Biochemist: The target is ribosomal silencing factor RsfS from a Clostridiales bacterium: MNEAISRGYNDNEQYAKLPSLSGTSPQELAEALRDILDQKKGRDIRVLFVADKTPIADYFVLCTGTSTTQIKGLTDELEYRTGLRGLPPLVIEGRGNGSWVLLDFGSVIVHIFSQQAREFYNLDKLYGPAEAENITETDTKAEETK

The starting antibody Fv, numbered sequentially along each chain, is: VH: QVQLQQSGPGLVKPSGTLSLTCAVSGASISDIHEWSWVRQSPGRGLEWIGGIMHGGITNYSPSLKSRVTMSVDQPKNQFSLHLTSVTAADTAVYYCARVDDYALYWGQGTLVTVSS VL: DIQLTQSPSSLSVSVGDRVTITCRASQAISKFLAWYQQKPGKAPKLLLYAVSTLESGVPSRFSGSGSGTDFTLTISSLQPEDFATYYCQHGGLETFFGGGTKVEIK

Predicted starting complex, target first:
């Protein structure tokens, strides 16, 4: 497993040269946010199209952090790298919570959960793809915990 | 159409426990993401007490956390509030609510008076 | 620790008037902001959620706007049934309410 991305001076300068995120499509933004989370070893990363379910955003990006420290690190990395690319989060809520952090990027909202919070809030089910009535919980819930 | 019906005593003695129940009809309580309690008094206005998710996870207002317990009774399709060590400052109209997209759909309210 | 400050605390207005109520957050908040109408002896009723989305059954004369710290509820032409107290609310990990704005007949 890759170690956490180090915040060396060379890496910081490299990120400042990447294309701006300002003006990208909602899908392109969601994918860039997913990629940052993946590089920082976030788990169970899901990109959900939600514009048909809520007026809040076009996409949710869900991520699981394995510890309070990793949740903070994922949050800090998103804020840092998106800021260097011209689209810092408009709002970050829950930094001190340790179990759920929300980052609002406008058209995309990122949710970083502890495993326990992810299972209980169940945004995967609430905003994920529609399910047929005869689909068993095993098939559906494997995306969350099983 | 989800409907909420509150019940519980409207009079509680000081140092006692305030206990309220909210009965849910029109849906199974386990199908709804979050349930909440809010109270309203002339001196403090609307005050969020806390919420409970399916699966029993709770999140309480920091100012009330030490005295608050919430629970779900899935067989009875109900959720409940318990507030311990009450004083006259806890006199208020108490509302249960269904939470959807962080907005509240309120029950009818129950006036609870703390008086000796 | 988020505080919501509504202004004005009360309005004296006539039927047909345009009414504007503001809600200011102590720090920038996400789009989980709702507005409620409450009449005496009744529970609050949801009018708008997600800043500007009208709840089903709410008249189109109600509208909402805003972002960051500043949010607004507008009633385009006040009707007799609109005399009430209005509250803003931000939901997130915790829930916060504004202090209310009482809209009274002039």
């Amino acid at each position: 497993m890759n170690e956490a991305i180090s915040r060396g001076y060379n890496d910081n300068e490299q990120y400042a040269k990447l294309p701006s995120l300002s003006g990208t499509s909602p899908q392109e933004l969601a994918e860039a946010l997913r990629d940052i989370l993946d590089q920082k070893k976030g788990r169970d990363i899901r990109v959900l199209f939600v514009a048909d379910k809520t007026p809040i955003a076009d996409y949710f990006v869900l991520c699981t952090g394995t510890s309070t420290t990793q949740i903070k690190g994922l949050t800090d990395e998103l804020e840092y790298r998106t800021g260097l690319r011209g689209l810092p989060p408009l709002v970050i809520e829950g930094r001190g919570n340790g179990s759920w952090v929300l980052l609002d990027f406008g058209s995309v909202i990122v949710h970083i959960f502890s495993q326990q919070a992810r299972e209980f809030y169940n945004l995967d089910k609430l905003y994920g793809p529609a399910e047929a009535e005869n689909i068993t919980e095993t098939d559906t819930k494997a995306e969350e915990t099983k | 159409q989800v409907q909420l019906q509150q019940s519980g005593p409207g009079l509680v003695k000081p140092s006692g426990t305030l206990s309220l129940t909210c009965a849910v009809s029109g849906a199974s309580i386990s199908d709804i993401h979050e349930w909440s309690w809010v109270r309203q008094s002339p001196g403090r206005g609307l005050e969020w007490i806390g919420g409970i998710m399916h699966g029993g996870i709770t999140n309480y207002s920091p100012s009330l956390k030490s005295r608050v317990t919430m629970s779900v009774d899935q067989p009875k399709n109900q959720f409940s509030l318990h507030l311990t060590s009450v004083t006259a400052a806890d006199t208020a109209v108490y509302y249960c609510a269904r939470v959807d997209d962080y907005a509240l759909y309120w029950g009818q309210g129950t006036l609870v008076t703390v008086s000796s | 620790d988020i505080q919501l400050t509504q202004s004005p605390s009360s309005l004296s207005v006539s039927v047909g008037d345009r009414v504007t109520i503001t809600c200011r957050a102590s720090q920038a908040i996400s789009k989980f902001l709702a507005w409620y109408q409450q009449k005496p002896g009744k529970a609050p009723k949801l009018l708008l959620y997600a800043v500007s989305t009208l709840e089903s059954g709410v008249p189109s004369r109600f509208s909402g706007s805003g972002s960051g710290t500043d949010f607004t509820l507008t009633i385009s032409s006040l009707q007799p049934e609109d005399f009430a107290t209005y509250y803003c609310q931000h939901g997130g990990l915790e829930t916060f309410f504004g202090g209310g704005t009482k809209v009274e007949i002039k």

Structural biologist: All the structures and binding changes here are computed predictions, not experimental observations.

Biochemist: What does asparagine in place of light Lys31 do? That CDR-L1 lysine lies against target Ile56 and hydrogen-bonds to the backbones of Ile56 and Gly106.

Structural biologist: It is predicted to be neutral, so the starting design remains the current lead. Asparagine only grazes target Asp104, and light Ala50 leaves Ile56. New contacts may compensate, including heavy Asp101 with target Ile56 and light Phe32 with target Ile109.

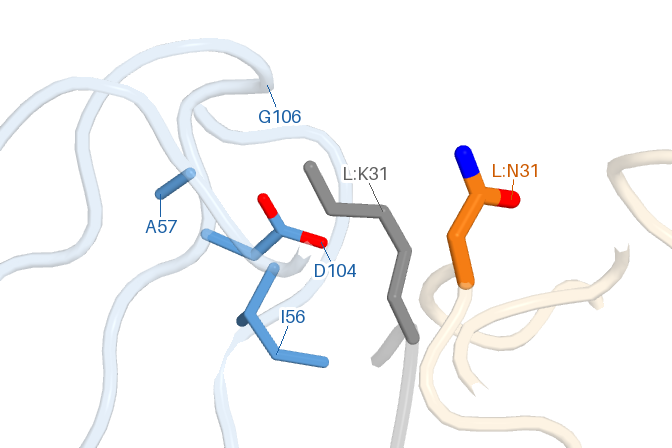
Asparagine (orange) in place of light Lys31 (gray), with target Ile56, Asp104 and Gly106 (blue). In every panel, a dashed line is a polar contact in that particular model; the text follows the consensus of the predictions, so the two can differ.

Biochemist: And tyrosine in place of heavy His33? This CDR-H1 histidine touches target Tyr121 and Leu126 and hydrogen-bonds to the Tyr121 backbone.

Structural biologist: The calculation disfavors it. There is no reliable pose to inspect, but the longer ring may not fit against that helical region.

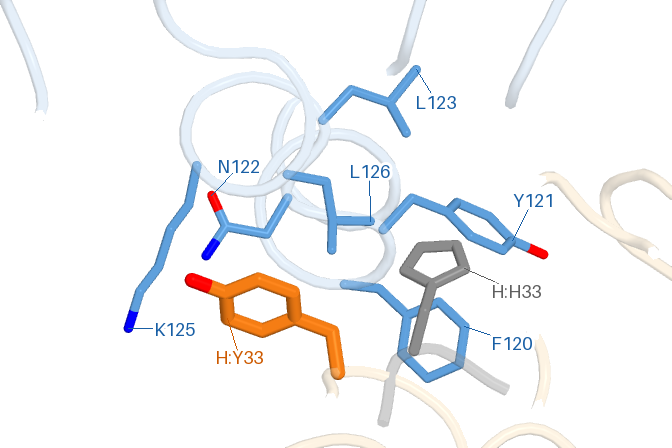
Tyrosine in place of heavy His33, with target Tyr121 and Leu126.

Biochemist: Light Phe32, in CDR-L1, rests on target Ile56 and Leu102. How does tryptophan fare there?

Structural biologist: It scores level with the current lead and is not kept. Tryptophan holds both contacts and reaches target Ile109, while light Leu93 loses target Asn97. This hydrophobic patch seems to tolerate extra bulk without rewarding it.

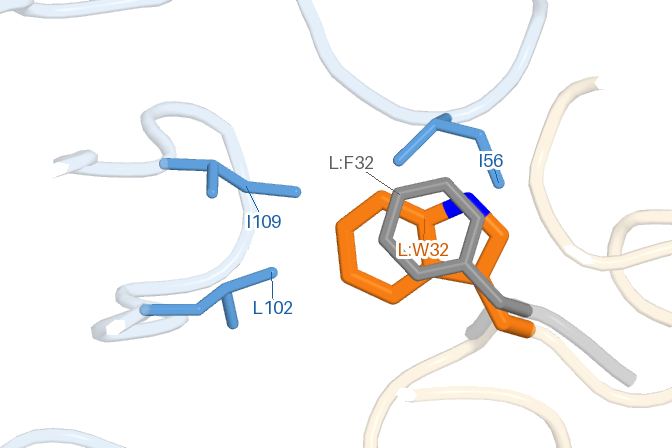
Tryptophan in place of light Phe32, with target Ile56, Leu102 and Ile109.

Biochemist: What about histidine in place of light Ala28, a CDR-L1 residue that just brushes target Val91?

Structural biologist: That is a predicted loss. The pose is too uncertain to show why, though a bulky polar ring may sit poorly beside the valine.

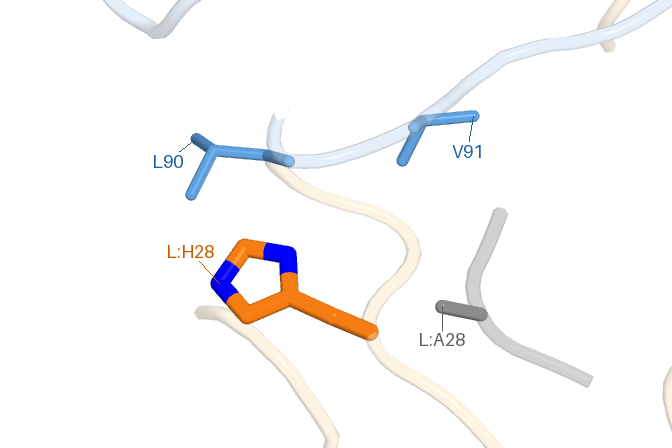
Histidine in place of light Ala28, with target Leu90 and Val91.

Biochemist: Suppose we have leucine in place of light Phe32, the ring on target Ile56 and Leu102.

Structural biologist: The swap is predicted to be beneficial and gives us a new lead. Leucine touches Ile56 and Ile109, and the pose shifts. Heavy Met53, His54 and Ile57 gain target Trp100, Phe120 and Gln116, respectively. Hydrogen bonds from heavy His33 to target Tyr121 and from light Ser30 to target Glu93 disappear. A side chain smaller than either aromatic may let CDR-H2 settle closer.

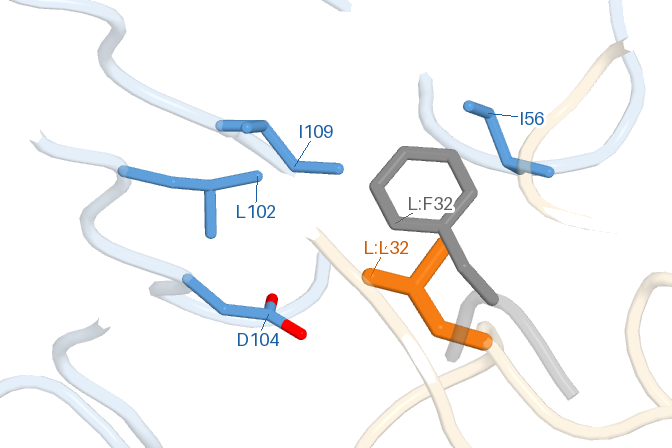
Leucine in place of light Phe32, with target Ile56, Leu102 and Ile109.

Biochemist: Light Thr95, in CDR-L3, has no lasting contact with the target. What happens with phenylalanine there?

Structural biologist: It brings a large predicted gain and is carried forward. Phenylalanine makes no lasting contact either, but heavy Met53 gains target Ala117, light Leu32 gains target Leu102, and heavy Tyr102 moves from Leu102 to target His111. The effect looks indirect, perhaps through support of the loops within the antibody.

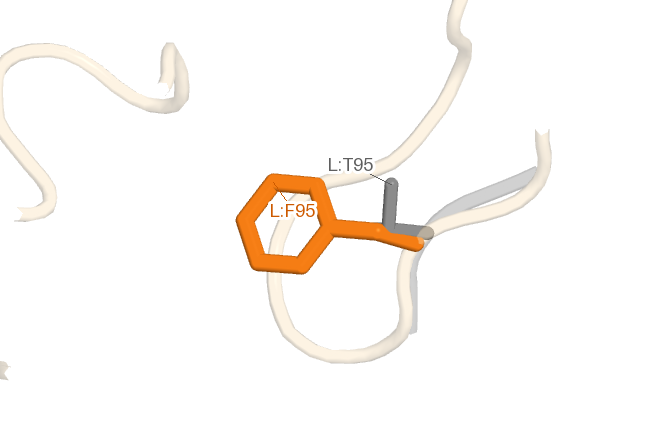
Phenylalanine in place of light Thr95, with no target residue near enough to draw.

Biochemist: How about asparagine in place of light Gly92, whose backbone in CDR-L3 hydrogen-bonds to target Glu93?

Structural biologist: It scores far below the current lead, and no dependable pose emerges. The loop may need glycine's flexibility, or its lack of a side chain, to approach that strand.

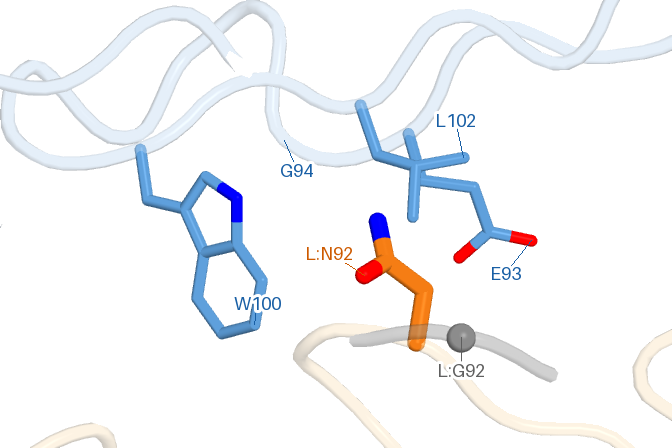
Asparagine in place of light Gly92, with target Glu93, Trp100 and Leu102.

Biochemist: Light Ile29, in CDR-L1, sits against target Val91. What does aspartate do in its place?

Structural biologist: It is predicted to be strongly deleterious. The carboxylate lands near target Asp104, so repulsion probably compounds the lost hydrophobic contact. Light Gln27 also loses its hydrogen bond to the target Leu90 backbone, and light Leu32 lets go of target Leu102.

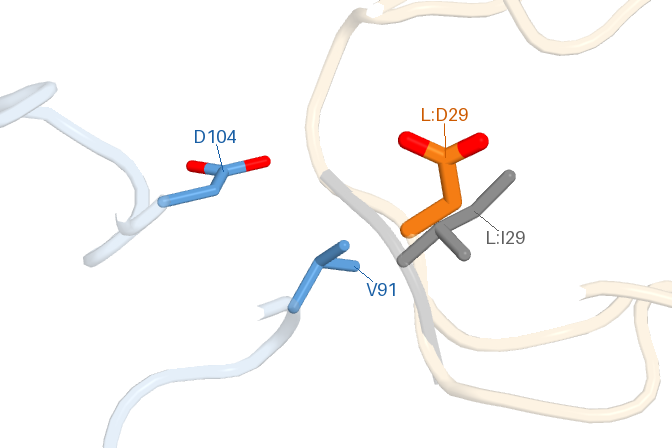
Aspartate in place of light Ile29, with target Val91 and Asp104.

Biochemist: And serine in place of heavy Gly55, which skims target Phe120 from CDR-H2?

Structural biologist: That swap is disfavored by the calculation. Serine does lie against Phe120, so the contacts do not explain the result. Possibly the turn needs a backbone shape that glycine adopts more easily.

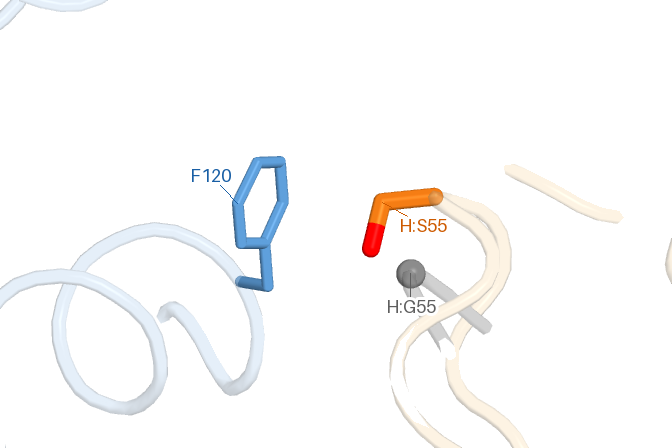
Serine in place of heavy Gly55, with target Phe120.

Biochemist: Light Ala50, in CDR-L2, meets target Pro55 and Ile56. How does the candidate with valine there compare?

Structural biologist: It shows a large predicted loss. Valine touches the same residues, but the pose shifts. Light Ser30 regains its hydrogen bond to target Glu93, while heavy Asn59 and Tyr102 lose theirs to target Asn97 and His111. The branched side chain probably wedges a snug interface out of position.

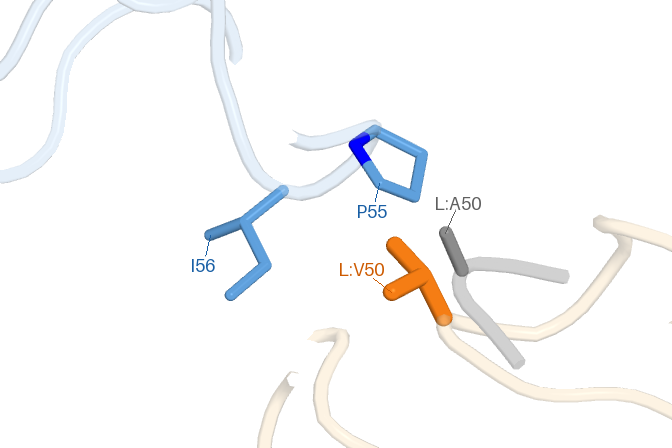
Valine in place of light Ala50, with target Pro55 and Ile56.

Biochemist: Consider asparagine in place of heavy His33 together with phenylalanine in place of light Leu33. The histidine touches target Tyr121 and Leu126, while the CDR-L1 leucine has no persistent target contact.

Structural biologist: The pair is favored by the calculation, and both swaps join the current lead. Asparagine keeps only Tyr121, and phenylalanine stays off the target. Heavy Asn59 now nestles against target Asn97, and light His90 loses its hydrogen bond to target Glu93. A compact residue at heavy 33 would fit the earlier tyrosine result, but neither swap can be credited alone.

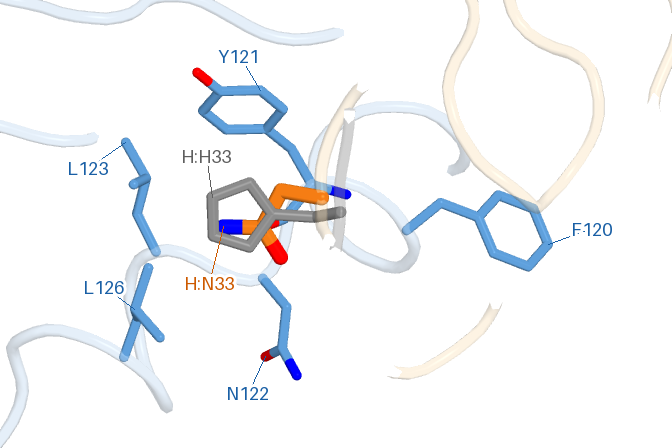
Asparagine in place of heavy His33, with target Tyr121 and Leu126.

Biochemist: Light Ser30, in CDR-L1, now hydrogen-bonds to target Asp104. What about glycine in its place?

Structural biologist: This candidate scores above the current lead and replaces it. Glycine only grazes target Leu90 and Asp104, while light His90 gains contact with target Val91. Freedom for the loop to settle may be worth more than that hydrogen bond.

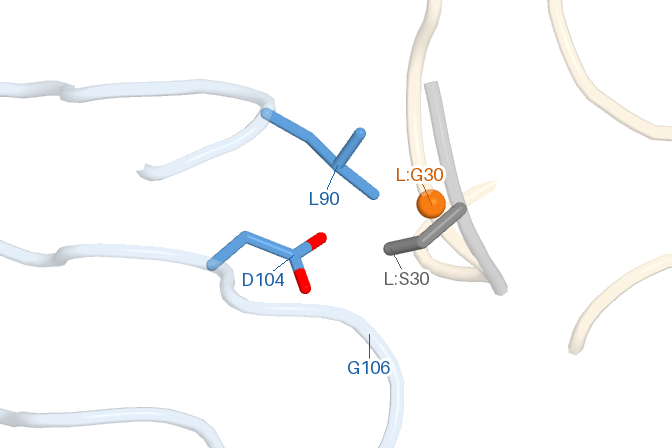
Glycine in place of light Ser30, with target Leu90 and Asp104.

Biochemist: What does serine do in place of heavy Ile57, which covers target Gln116, Ala117 and Phe120 from CDR-H2?

Structural biologist: It is predicted to be deleterious. Serine hardly reaches target Ser99 and Ala117. Heavy Met53 gains target Phe113 but loses Phe120, and heavy Asn59 loses its hydrogen bond to target Asn97. A small polar group probably leaves too much of this helix face uncovered.

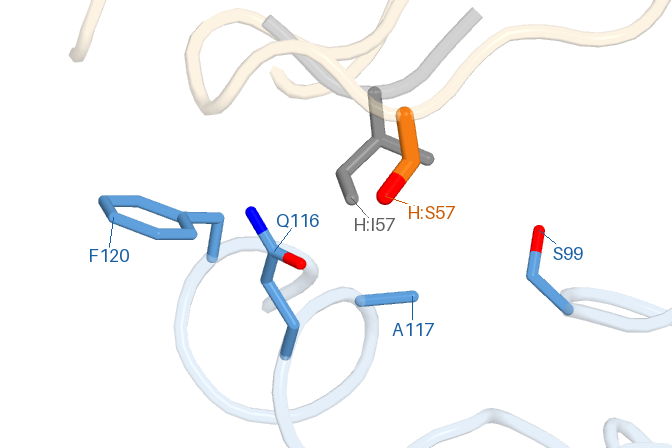
Serine in place of heavy Ile57, with target Gln116, Ala117 and Phe120.

Biochemist: And aspartate in place of light Gly91, in faint contact with target Glu93 from CDR-L3?

Structural biologist: The calculation disfavors it. Aspartate finds no stable partner on the target, and light Gly92 loses its backbone hydrogen bond to Glu93, although light His90 regains one. An acidic side chain near that glutamate may disturb the loop.

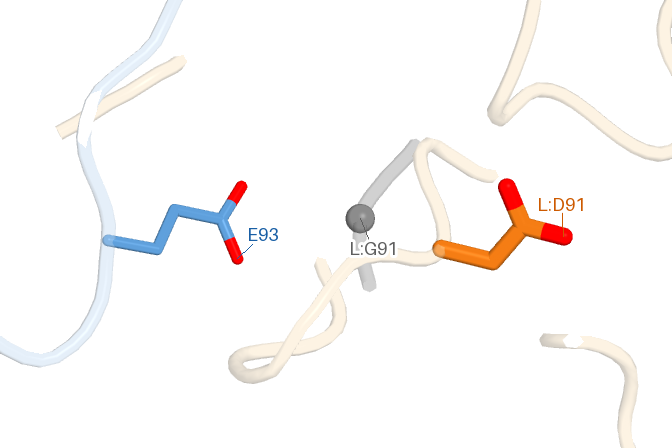
Aspartate in place of light Gly91, with target Glu93.

Biochemist: Heavy Asp101, in CDR-H3, hydrogen-bonds to target Thr54 and Tyr127. How does asparagine compare?

Structural biologist: It is predicted to be neutral, and aspartate stays. Asparagine keeps the bond to Thr54 alone, suggesting that neither the charge nor the Tyr127 bond is essential.

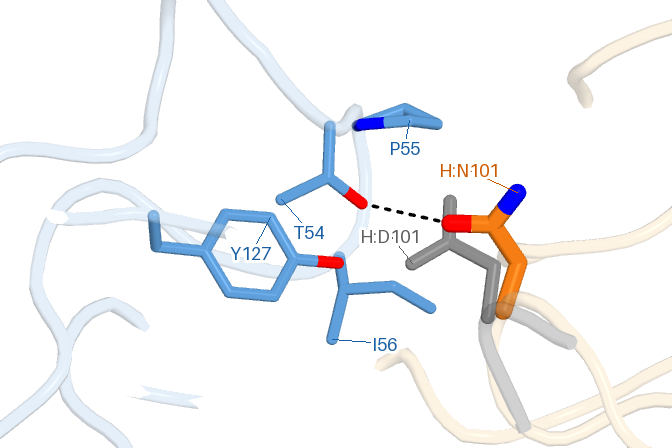
Asparagine in place of heavy Asp101, with target Thr54 and Tyr127.

Biochemist: What about lysine in place of heavy Tyr102? That CDR-H3 ring lies against target Ile56, Phe60 and His111, and hydrogen-bonds to the histidine.

Structural biologist: It scores below the current lead. Lysine trades those contacts for a hydrogen bond to target Tyr121, and heavy Met53 and Asn59 lose their hold on target Ala117 and Asn97. A flexible, charged chain seems a poor substitute for a ring in this largely hydrophobic site.

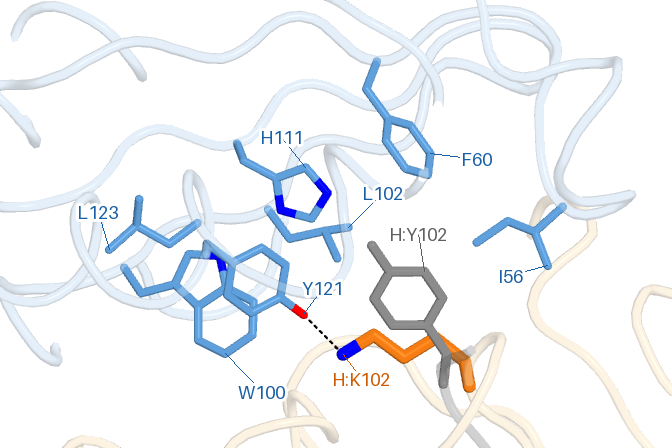
Lysine in place of heavy Tyr102, with target Ile56, Phe60, His111 and Tyr121.

Biochemist: Which design comes out best overall?

Structural biologist: The one with heavy Asn33 and light Gly30, Leu32, Phe33 and Phe95. It scores far above the start, with a confidently predicted interface: VH: QVQLQQSGPGLVKPSGTLSLTCAVSGASISDINEWSWVRQSPGRGLEWIGGIMHGGITNYSPSLKSRVTMSVDQPKNQFSLHLTSVTAADTAVYYCARVDDYALYWGQGTLVTVSS VL: DIQLTQSPSSLSVSVGDRVTITCRASQAIGKLFAWYQQKPGKAPKLLLYAVSTLESGVPSRFSGSGSGTDFTLTISSLQPEDFATYYCQHGGLEFFFGGGTKVEIK

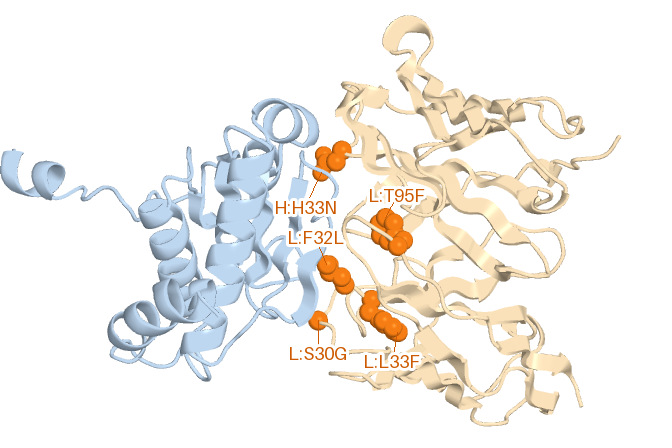
The final complex, with the target pale blue, the binder pale orange and the side chains that differ from the start as orange spheres.

Biochemist: So what does this target want from a binder?

Structural biologist: The predictions favor closely fitted hydrophobic contacts. Heavy Met53 and Ile57 cover the target helix around Ala117 and Phe120, and heavy Tyr102 sets an aromatic ring against target Ile56, Phe60 and His111. Light Ile29 supplies a nonpolar partner for target Val91, light Leu93 meets target Trp100, and leucine suits light 32 better than either aromatic over target Ile56, Leu102 and Ile109.

Polar contacts include the CDR-L3 backbone with target Glu93, heavy Asn59 with target Asn97, and either aspartate or asparagine at heavy 101 with target Thr54. Small residues are favored nearby: alanine at light 28 and 50, and glycine at light 30, 91 and 92 and heavy 55. Phenylalanine at light 95 is strongly favored without touching the target.

Going by the calculation, avoid added bulk at those small positions, tyrosine at heavy 33, serine at heavy 57, lysine at heavy 102, and new acidic side chains near target Glu93 or Asp104.